Client: What chemical problem does this site on the Streptomyces anti-sigma factor antagonist pose?

Consultant: It is mostly helical and mixes hydrophobic side chains with hydroxyls and arginines, so a binder must cover greasy surface without stranding polar groups. Every structure and binding outcome here is computed, not measured.

Client: The target is: MNPPDARKDTATHTRQSPAPDDQQHAPHVDVRRTGTDRHLVTVRDALDLHTAHQLADALQPLLLTDGHSVLLDLSGVTFLDSTGLTCLIAAYRTARTNGARLVLIAPSERVRHMLALTGVDQVLRSYPTPDSVPDWSAR

The starting nanobody is: QVQLQESGGGLVQAGGSLRLSCAASGNISDSISLGWYRQAPGKEREFVAAIILGDITNYADSVKGRFTISRDNAKNTVYLQMNSLKPEDTAVYYCASDFGTYWGQGTQVTVSS

Backbone model:
């Protein structure tokens, strides 16, 4: 809504937008389609008890489709705990059950260490960039 | 929620074997991961072994080839078979589910030289 404070600004040529400081922050979880059967899902900040459900809700519909690839970009993740790890493995299970693929993109060194210590990296493969992920061809 | 209780710890000489058991109150076939961690005196708790999704096993490098994790769904129990034990394996061993979301109370393993 509304007026004076919220502002879509506007086809006017003036820059009188209420200076809102830019109140937009990137969402904690963002989903973009990047190909016919390919989505990029981006997560930021913490993946923990308070946020894991948002990621799970975003991933589930994408992972129900045979042949679909979901690239989970972890480059913005600064904290990952047992609830977050559980969320990632639950998503992998959904993908495996439905013939979809889930891969991780750009986890930080600290996150990669956690994935290795817990064995999650035996299950979920990581790539440094979306472009480095092979096309789905296993069928 | 899941309640976990370890048993099977004790005193054993170096080179010997022990089998730890972890009885769960919830159905372990639904757990995302089941695993073992350990904590030696004065050290941080460290990962030992886990089963992920019931079929993918992972081990810490320090125990590979000597320890084997397994489970018995009918008994709702996960096991850690520990062979070729070393004094460095002395620790309290904890069963954990879902990467440490739920923990047992721990069982002491002491390996004497």

Numbering is sequential along each chain, and mutations are always in the binder. The reference is the best design so far. Does aspartate 55 to serine, in CDR2, give a stronger or weaker predicted binder?

Consultant: Neither; it is about equivalent, so the starting design stays the reference. Asp55 forms a salt bridge with target Arg96, whereas serine makes no steady contact and the pose shifts. That bridge seems dispensable.

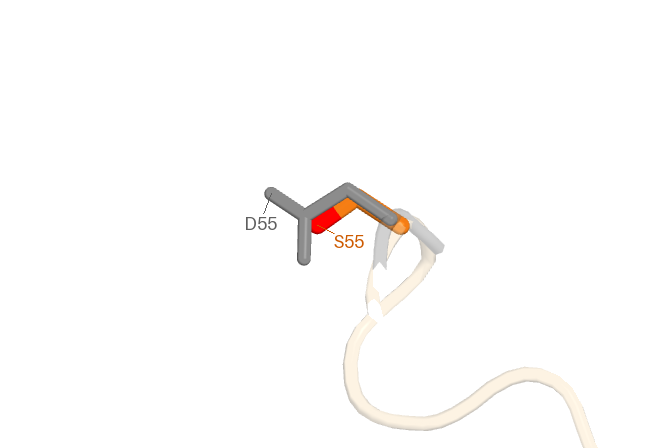
Aspartate 55 to serine, with the old side chain gray and the new orange; target residues, blue in close-ups, are too distant to appear. The close-ups each come from a single predicted structure, whose polar contacts are dashed; the text follows the consensus of the predictions, so the two can differ.

Client: Is predicted binding gained or reduced with asparagine 58 to threonine, in CDR2?

Consultant: Gained, and this becomes the reference. Threonine gives up target Gly119 but keeps Gln122, which now hydrogen-bonds to the backbone of binder Tyr59. The branched side chain may steady that backbone.

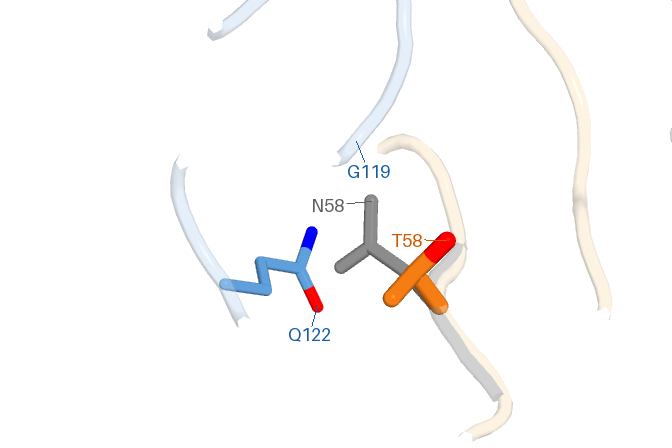
Asparagine 58 to threonine, beside target Gly119 and Gln122.

Client: Would the modelled binding be better or worse after leucine 53 to histidine, in CDR2?

Consultant: Far worse. Leucine rests against target Ile89, Tyr92 and Arg93. Histidine adds hydrogen bonds to Arg93 but loses Tyr92, and the binder's Tyr59 bond disappears. Polar contacts apparently cannot replace leucine's fit.

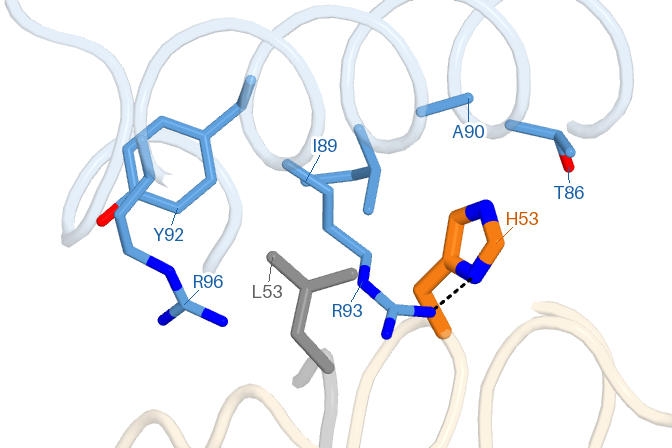
Leucine 53 to histidine, with target Ile89, Tyr92 and Arg93.

Client: If the binder carried aspartate 98 to asparagine, in CDR3, would predicted binding strengthen?

Consultant: No, it would weaken. Both residues only graze target Ser82 and Thr86. The binder's Tyr59 bond is lost, but the local contacts don't explain the result.

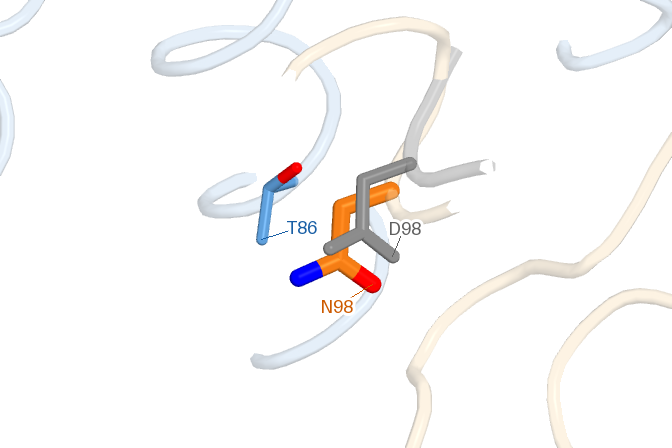
Aspartate 98 to asparagine, near target Thr86.

Client: Would you keep or drop isoleucine 56 to histidine, in CDR2?

Consultant: Drop it; predicted binding suffers badly. Both residues touch target Val123, and the binder's Tyr59 bond again goes. A polar ring probably makes a poor partner for valine.

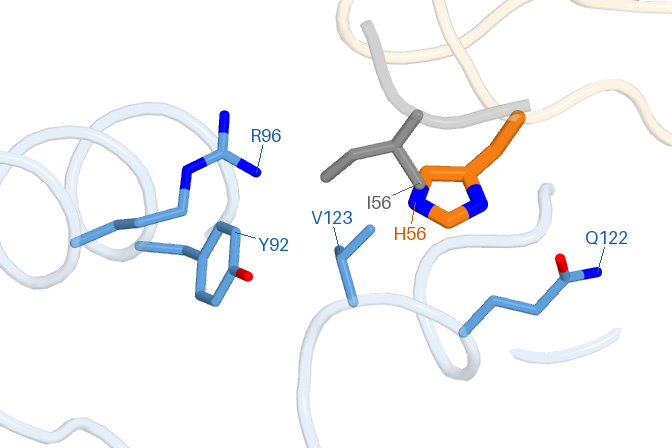
Isoleucine 56 to histidine, near target Gln122 and Val123.

Client: Is the isoleucine 32 to leucine variant, in CDR1, predicted to be stronger or weaker?

Consultant: Stronger, so it becomes the reference. Both side chains meet target Thr86, Ile89 and Ala90. The contacts don't reveal why, though leucine's branching may fit this helix better.

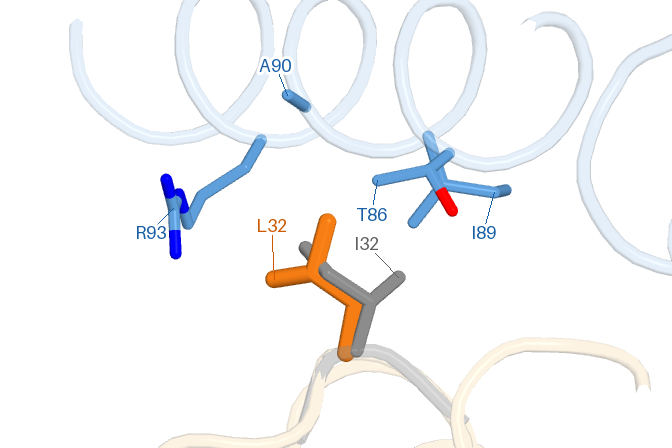
Isoleucine 32 to leucine, beside target Thr86, Ile89 and Ala90.

Client: Does glycine 100 to proline, in CDR3, raise or reduce computed binding?

Consultant: Neither, and the reference stands. Glycine has no steady contact, and proline merely brushes target Ser82. Binder Tyr37 gains a hydrogen bond to the backbone of target Leu117, without evident benefit.

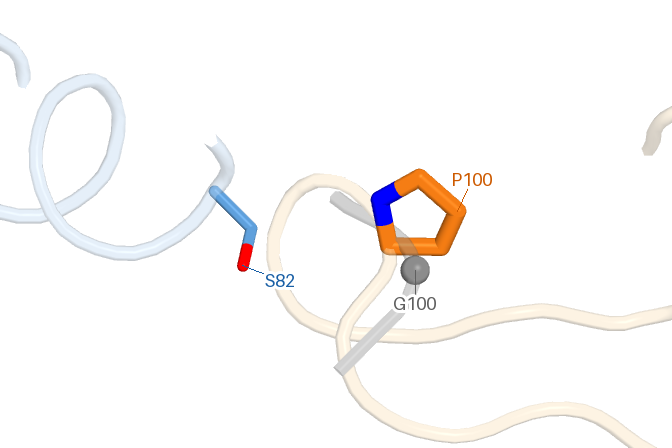
Glycine 100 to proline, near target Ser82.

Client: Would you expect better or worse binding after isoleucine 52 to tryptophan, in CDR2?

Consultant: Much worse, by the prediction. Isoleucine contacts target Ile89 and Val123; tryptophan keeps Ile89 but moves to Thr118 and Val120. Binder Leu32 and Leu53 both lose contacts, suggesting that the bulky ring displaces its neighbours.

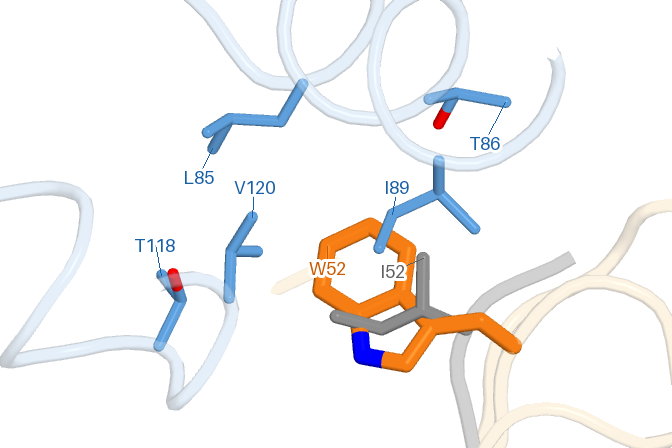
Isoleucine 52 to tryptophan, with target Ile89, Thr118 and Val120.

Client: With leucine 32 to lysine, would modelled binding get stronger?

Consultant: No, it would weaken. Leucine covers target Thr86, Ile89 and Ala90, while lysine only skims Ser82, Thr83 and Thr86. Its charge presumably disfavors the hydrophobic patch.

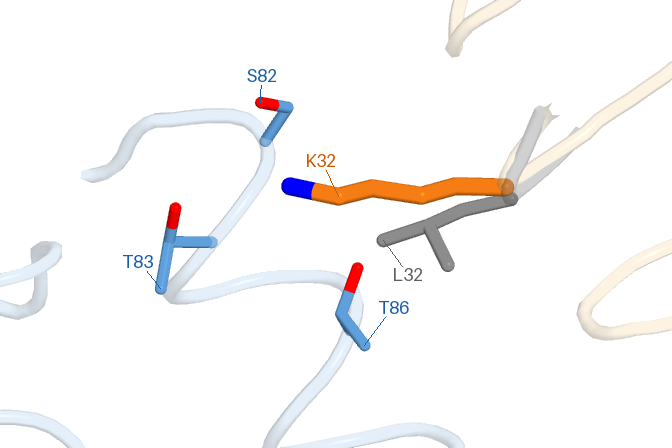
Leucine 32 to lysine, near target Ser82, Thr83 and Thr86.

Client: Keep or drop phenylalanine 99 to isoleucine, in CDR3?

Consultant: Drop it; computed binding falls sharply. Phenylalanine spans target Ser82, Leu85, Thr86, Ile89, Thr118 and Val120. Isoleucine retains only Leu85, Ile89 and Thr118, so it probably underfills the space despite being hydrophobic.

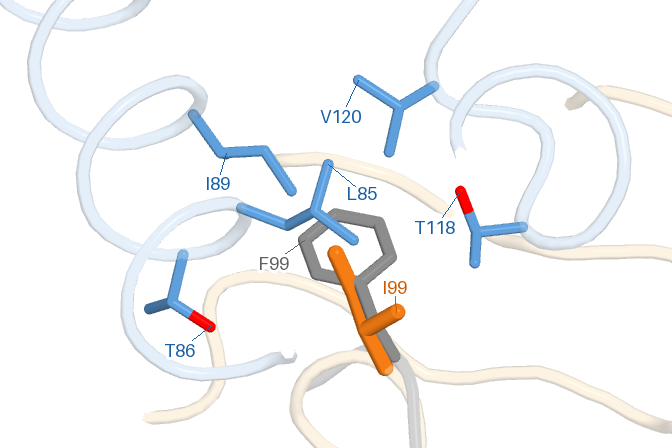
Phenylalanine 99 to isoleucine, among target Leu85, Thr86, Ile89, Thr118 and Val120.

Client: Do leucine 53 to asparagine and aspartate 98 to glutamate together make a stronger or weaker predicted binder?

Consultant: A far weaker one. The variant has no reliable pose, so its contacts are unknown. Giving up leucine's hydrophobic packing is a plausible cause, but neither mutation can be singled out.

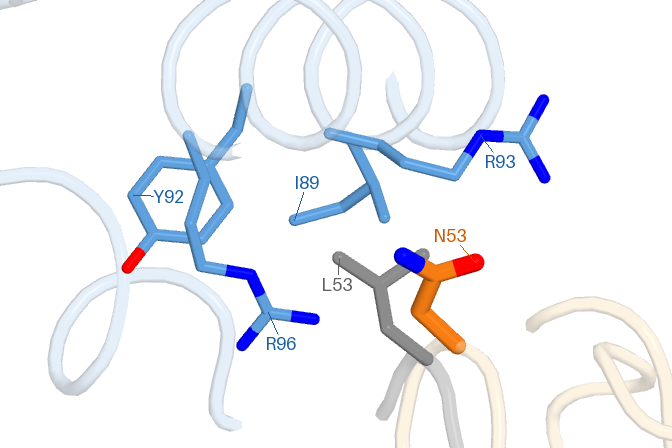
Leucine 53 to asparagine, laid onto the reference pose beside target Ile89, Tyr92 and Arg93.

Client: Is predicted binding gained or reduced with leucine 53 to isoleucine?

Consultant: Greatly reduced. Isoleucine keeps target Ile89, trades packing on Tyr92 and Arg93 for Ala90, and makes a backbone hydrogen bond to Arg93. The pose shifts, and binder Leu32 and Ile52 lose contacts. Shape seems to matter here as well as hydrophobicity.

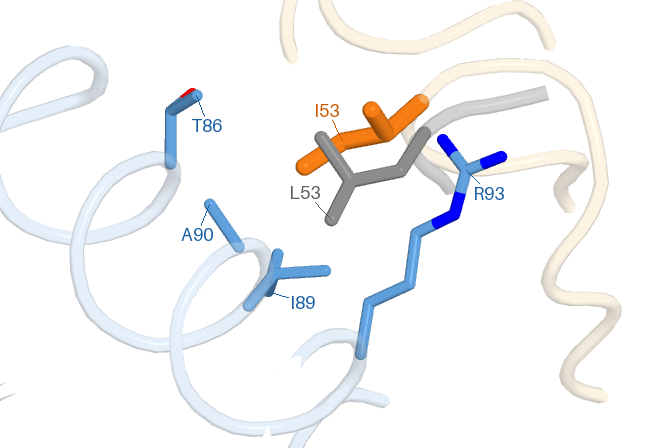
Leucine 53 to isoleucine, with target Ile89, Ala90 and Arg93.

Client: Would computed binding be better or worse after leucine 32 to histidine?

Consultant: Far worse. Histidine loses target Ile89 and Ala90 and hardly reaches Thr86, while the pose shifts. As with lysine, a polar side chain seems ill suited to this patch.

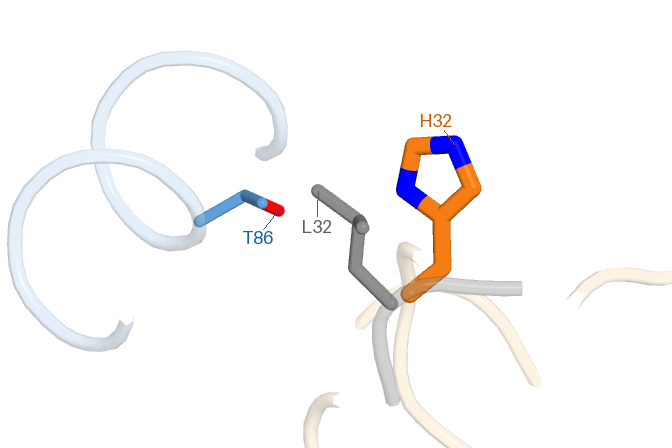
Leucine 32 to histidine, near target Thr86.

Client: If the binder carried phenylalanine 99 to tyrosine, would predicted binding strengthen?

Consultant: No, it would weaken greatly. Tyrosine hydrogen-bonds to target Thr86 but loses Ile89 and Val120, and binder Leu32 loses its packing. Accommodating the hydroxyl may pull the ring out of its hydrophobic seat.

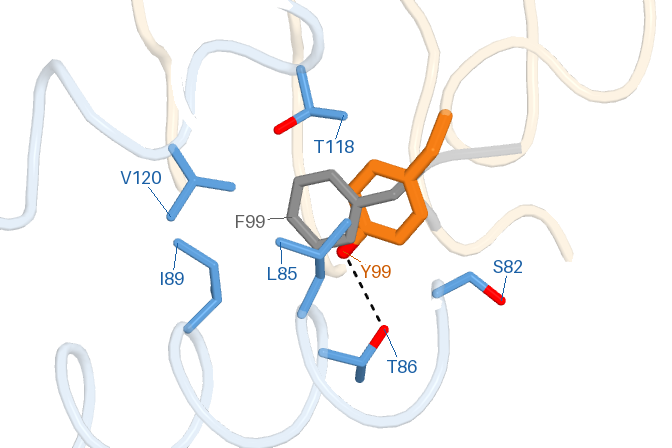
Phenylalanine 99 to tyrosine, among target Leu85, Thr86, Ile89 and Val120.

Client: Would you keep or drop isoleucine 52 to leucine combined with threonine 58 to serine?

Consultant: Keep the pair; predicted binding improves, making this the reference. Leu52 holds target Ile89 and swaps Val123 for Val120. Ser58 trades packing on target Gln122 for a hydrogen bond to the Gly119 backbone. Binder Leu53 picks up target Thr86 and Ala90 as binder Leu32 loses its packing, and binder Tyr37 bonds to the target's Leu117 backbone. The interface may settle more snugly, but neither mutation alone can take the credit.

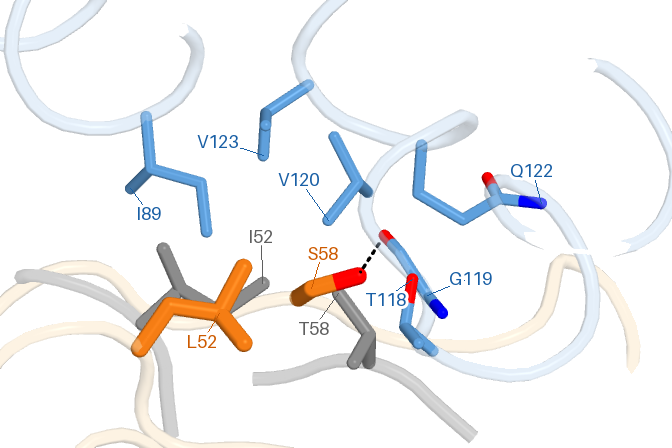
Isoleucine 52 to leucine and threonine 58 to serine, with target Ile89, Gly119, Val120 and Gln122.

Client: Is the phenylalanine 99 to asparagine variant modelled as stronger or weaker?

Consultant: Far weaker. In this reference, phenylalanine contacts target Ser82, Leu85, Ile89 and Thr118; asparagine keeps only Thr118. It is probably both too small and too polar.

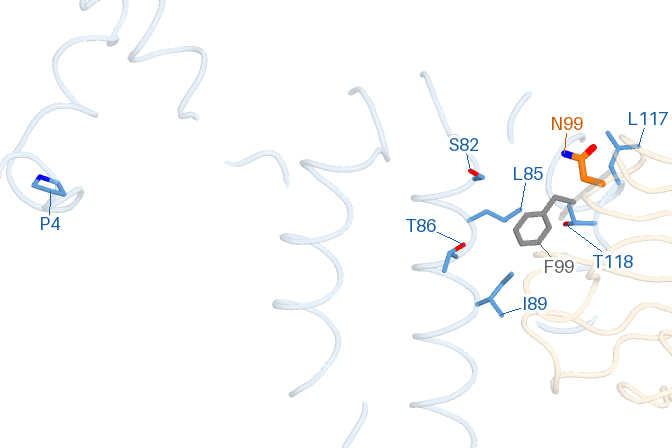
Phenylalanine 99 to asparagine, with target Ser82, Leu85, Ile89 and Thr118.

Client: Is predicted binding gained or reduced with aspartate 55 to glutamate plus isoleucine 56 to leucine?

Consultant: Much reduced. Asp55 now forms its salt bridge with target Arg93, and glutamate preserves it while adding packing. Ile56 lies against target Tyr92 and Arg93, whereas leucine keeps only Tyr92. These modest changes don't explain so large a drop or show which mutation causes it.

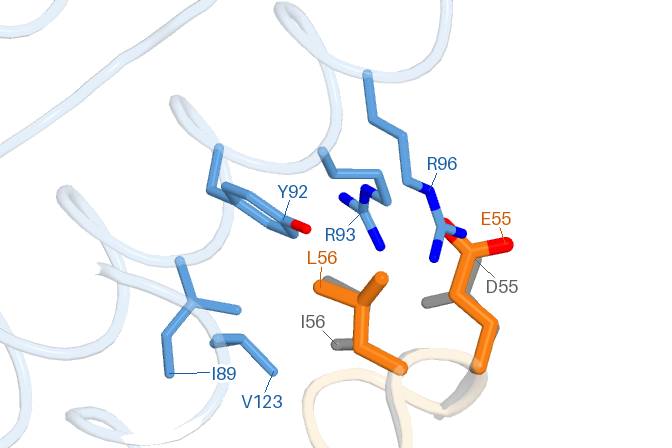
Aspartate 55 to glutamate and isoleucine 56 to leucine, near target Tyr92 and Arg93.

Client: Which design is best overall?

Consultant: The one carrying isoleucine 32 to leucine, isoleucine 52 to leucine and, by way of threonine, asparagine 58 to serine. It is predicted to bind far better than the start, with a confidently modelled interface.

Its sequence is: QVQLQESGGGLVQAGGSLRLSCAASGNISDSLSLGWYRQAPGKEREFVAAILLGDITSYADSVKGRFTISRDNAKNTVYLQMNSLKPEDTAVYYCASDFGTYWGQGTQVTVSS

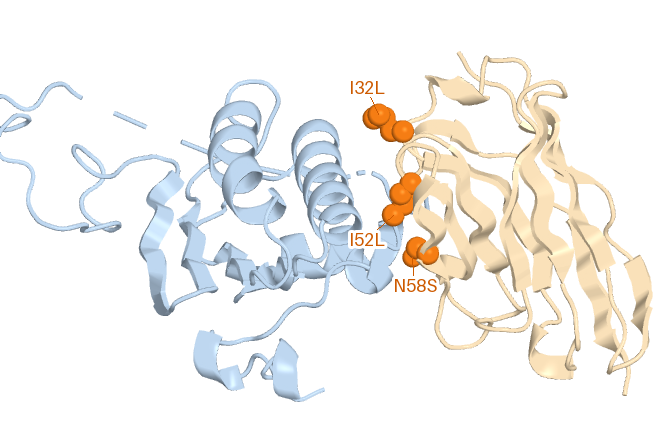
The final complex, with the target pale blue, the binder pale orange and side chains that differ from the start as orange spheres.

Client: So what does this target want from a binder?

Consultant: The predictions favor closely fitted hydrophobic side chains around target Ile89. Binder Phe99 reaches Leu85 and Thr118, Leu52 meets Val120, Leu53 follows the helix from Thr86 to Arg93, and Ile56 covers Tyr92 and Arg93. Leucine is also favored at binder position 32, although its original contacts are gone in the final pose.

Around that core, binder Ser58 and framework Tyr37 hydrogen-bond to the target backbone at Gly119 and Leu117. Framework Phe47 rests on target Thr118 and Gly119, and framework Lys64 bonds to target Gln122, though close to the like-charged Arg125. Binder Asp55 pairs with target Arg93, but its earlier salt bridge seems expendable.

The predictions disfavor polar replacements at binder positions 32, 53, 56 and 99, tryptophan's bulk at 52, and asparagine for Asp98. Even isoleucine at 53 or 99 fares badly, and a new hydrogen bond does not appear to repay disturbed packing in the core.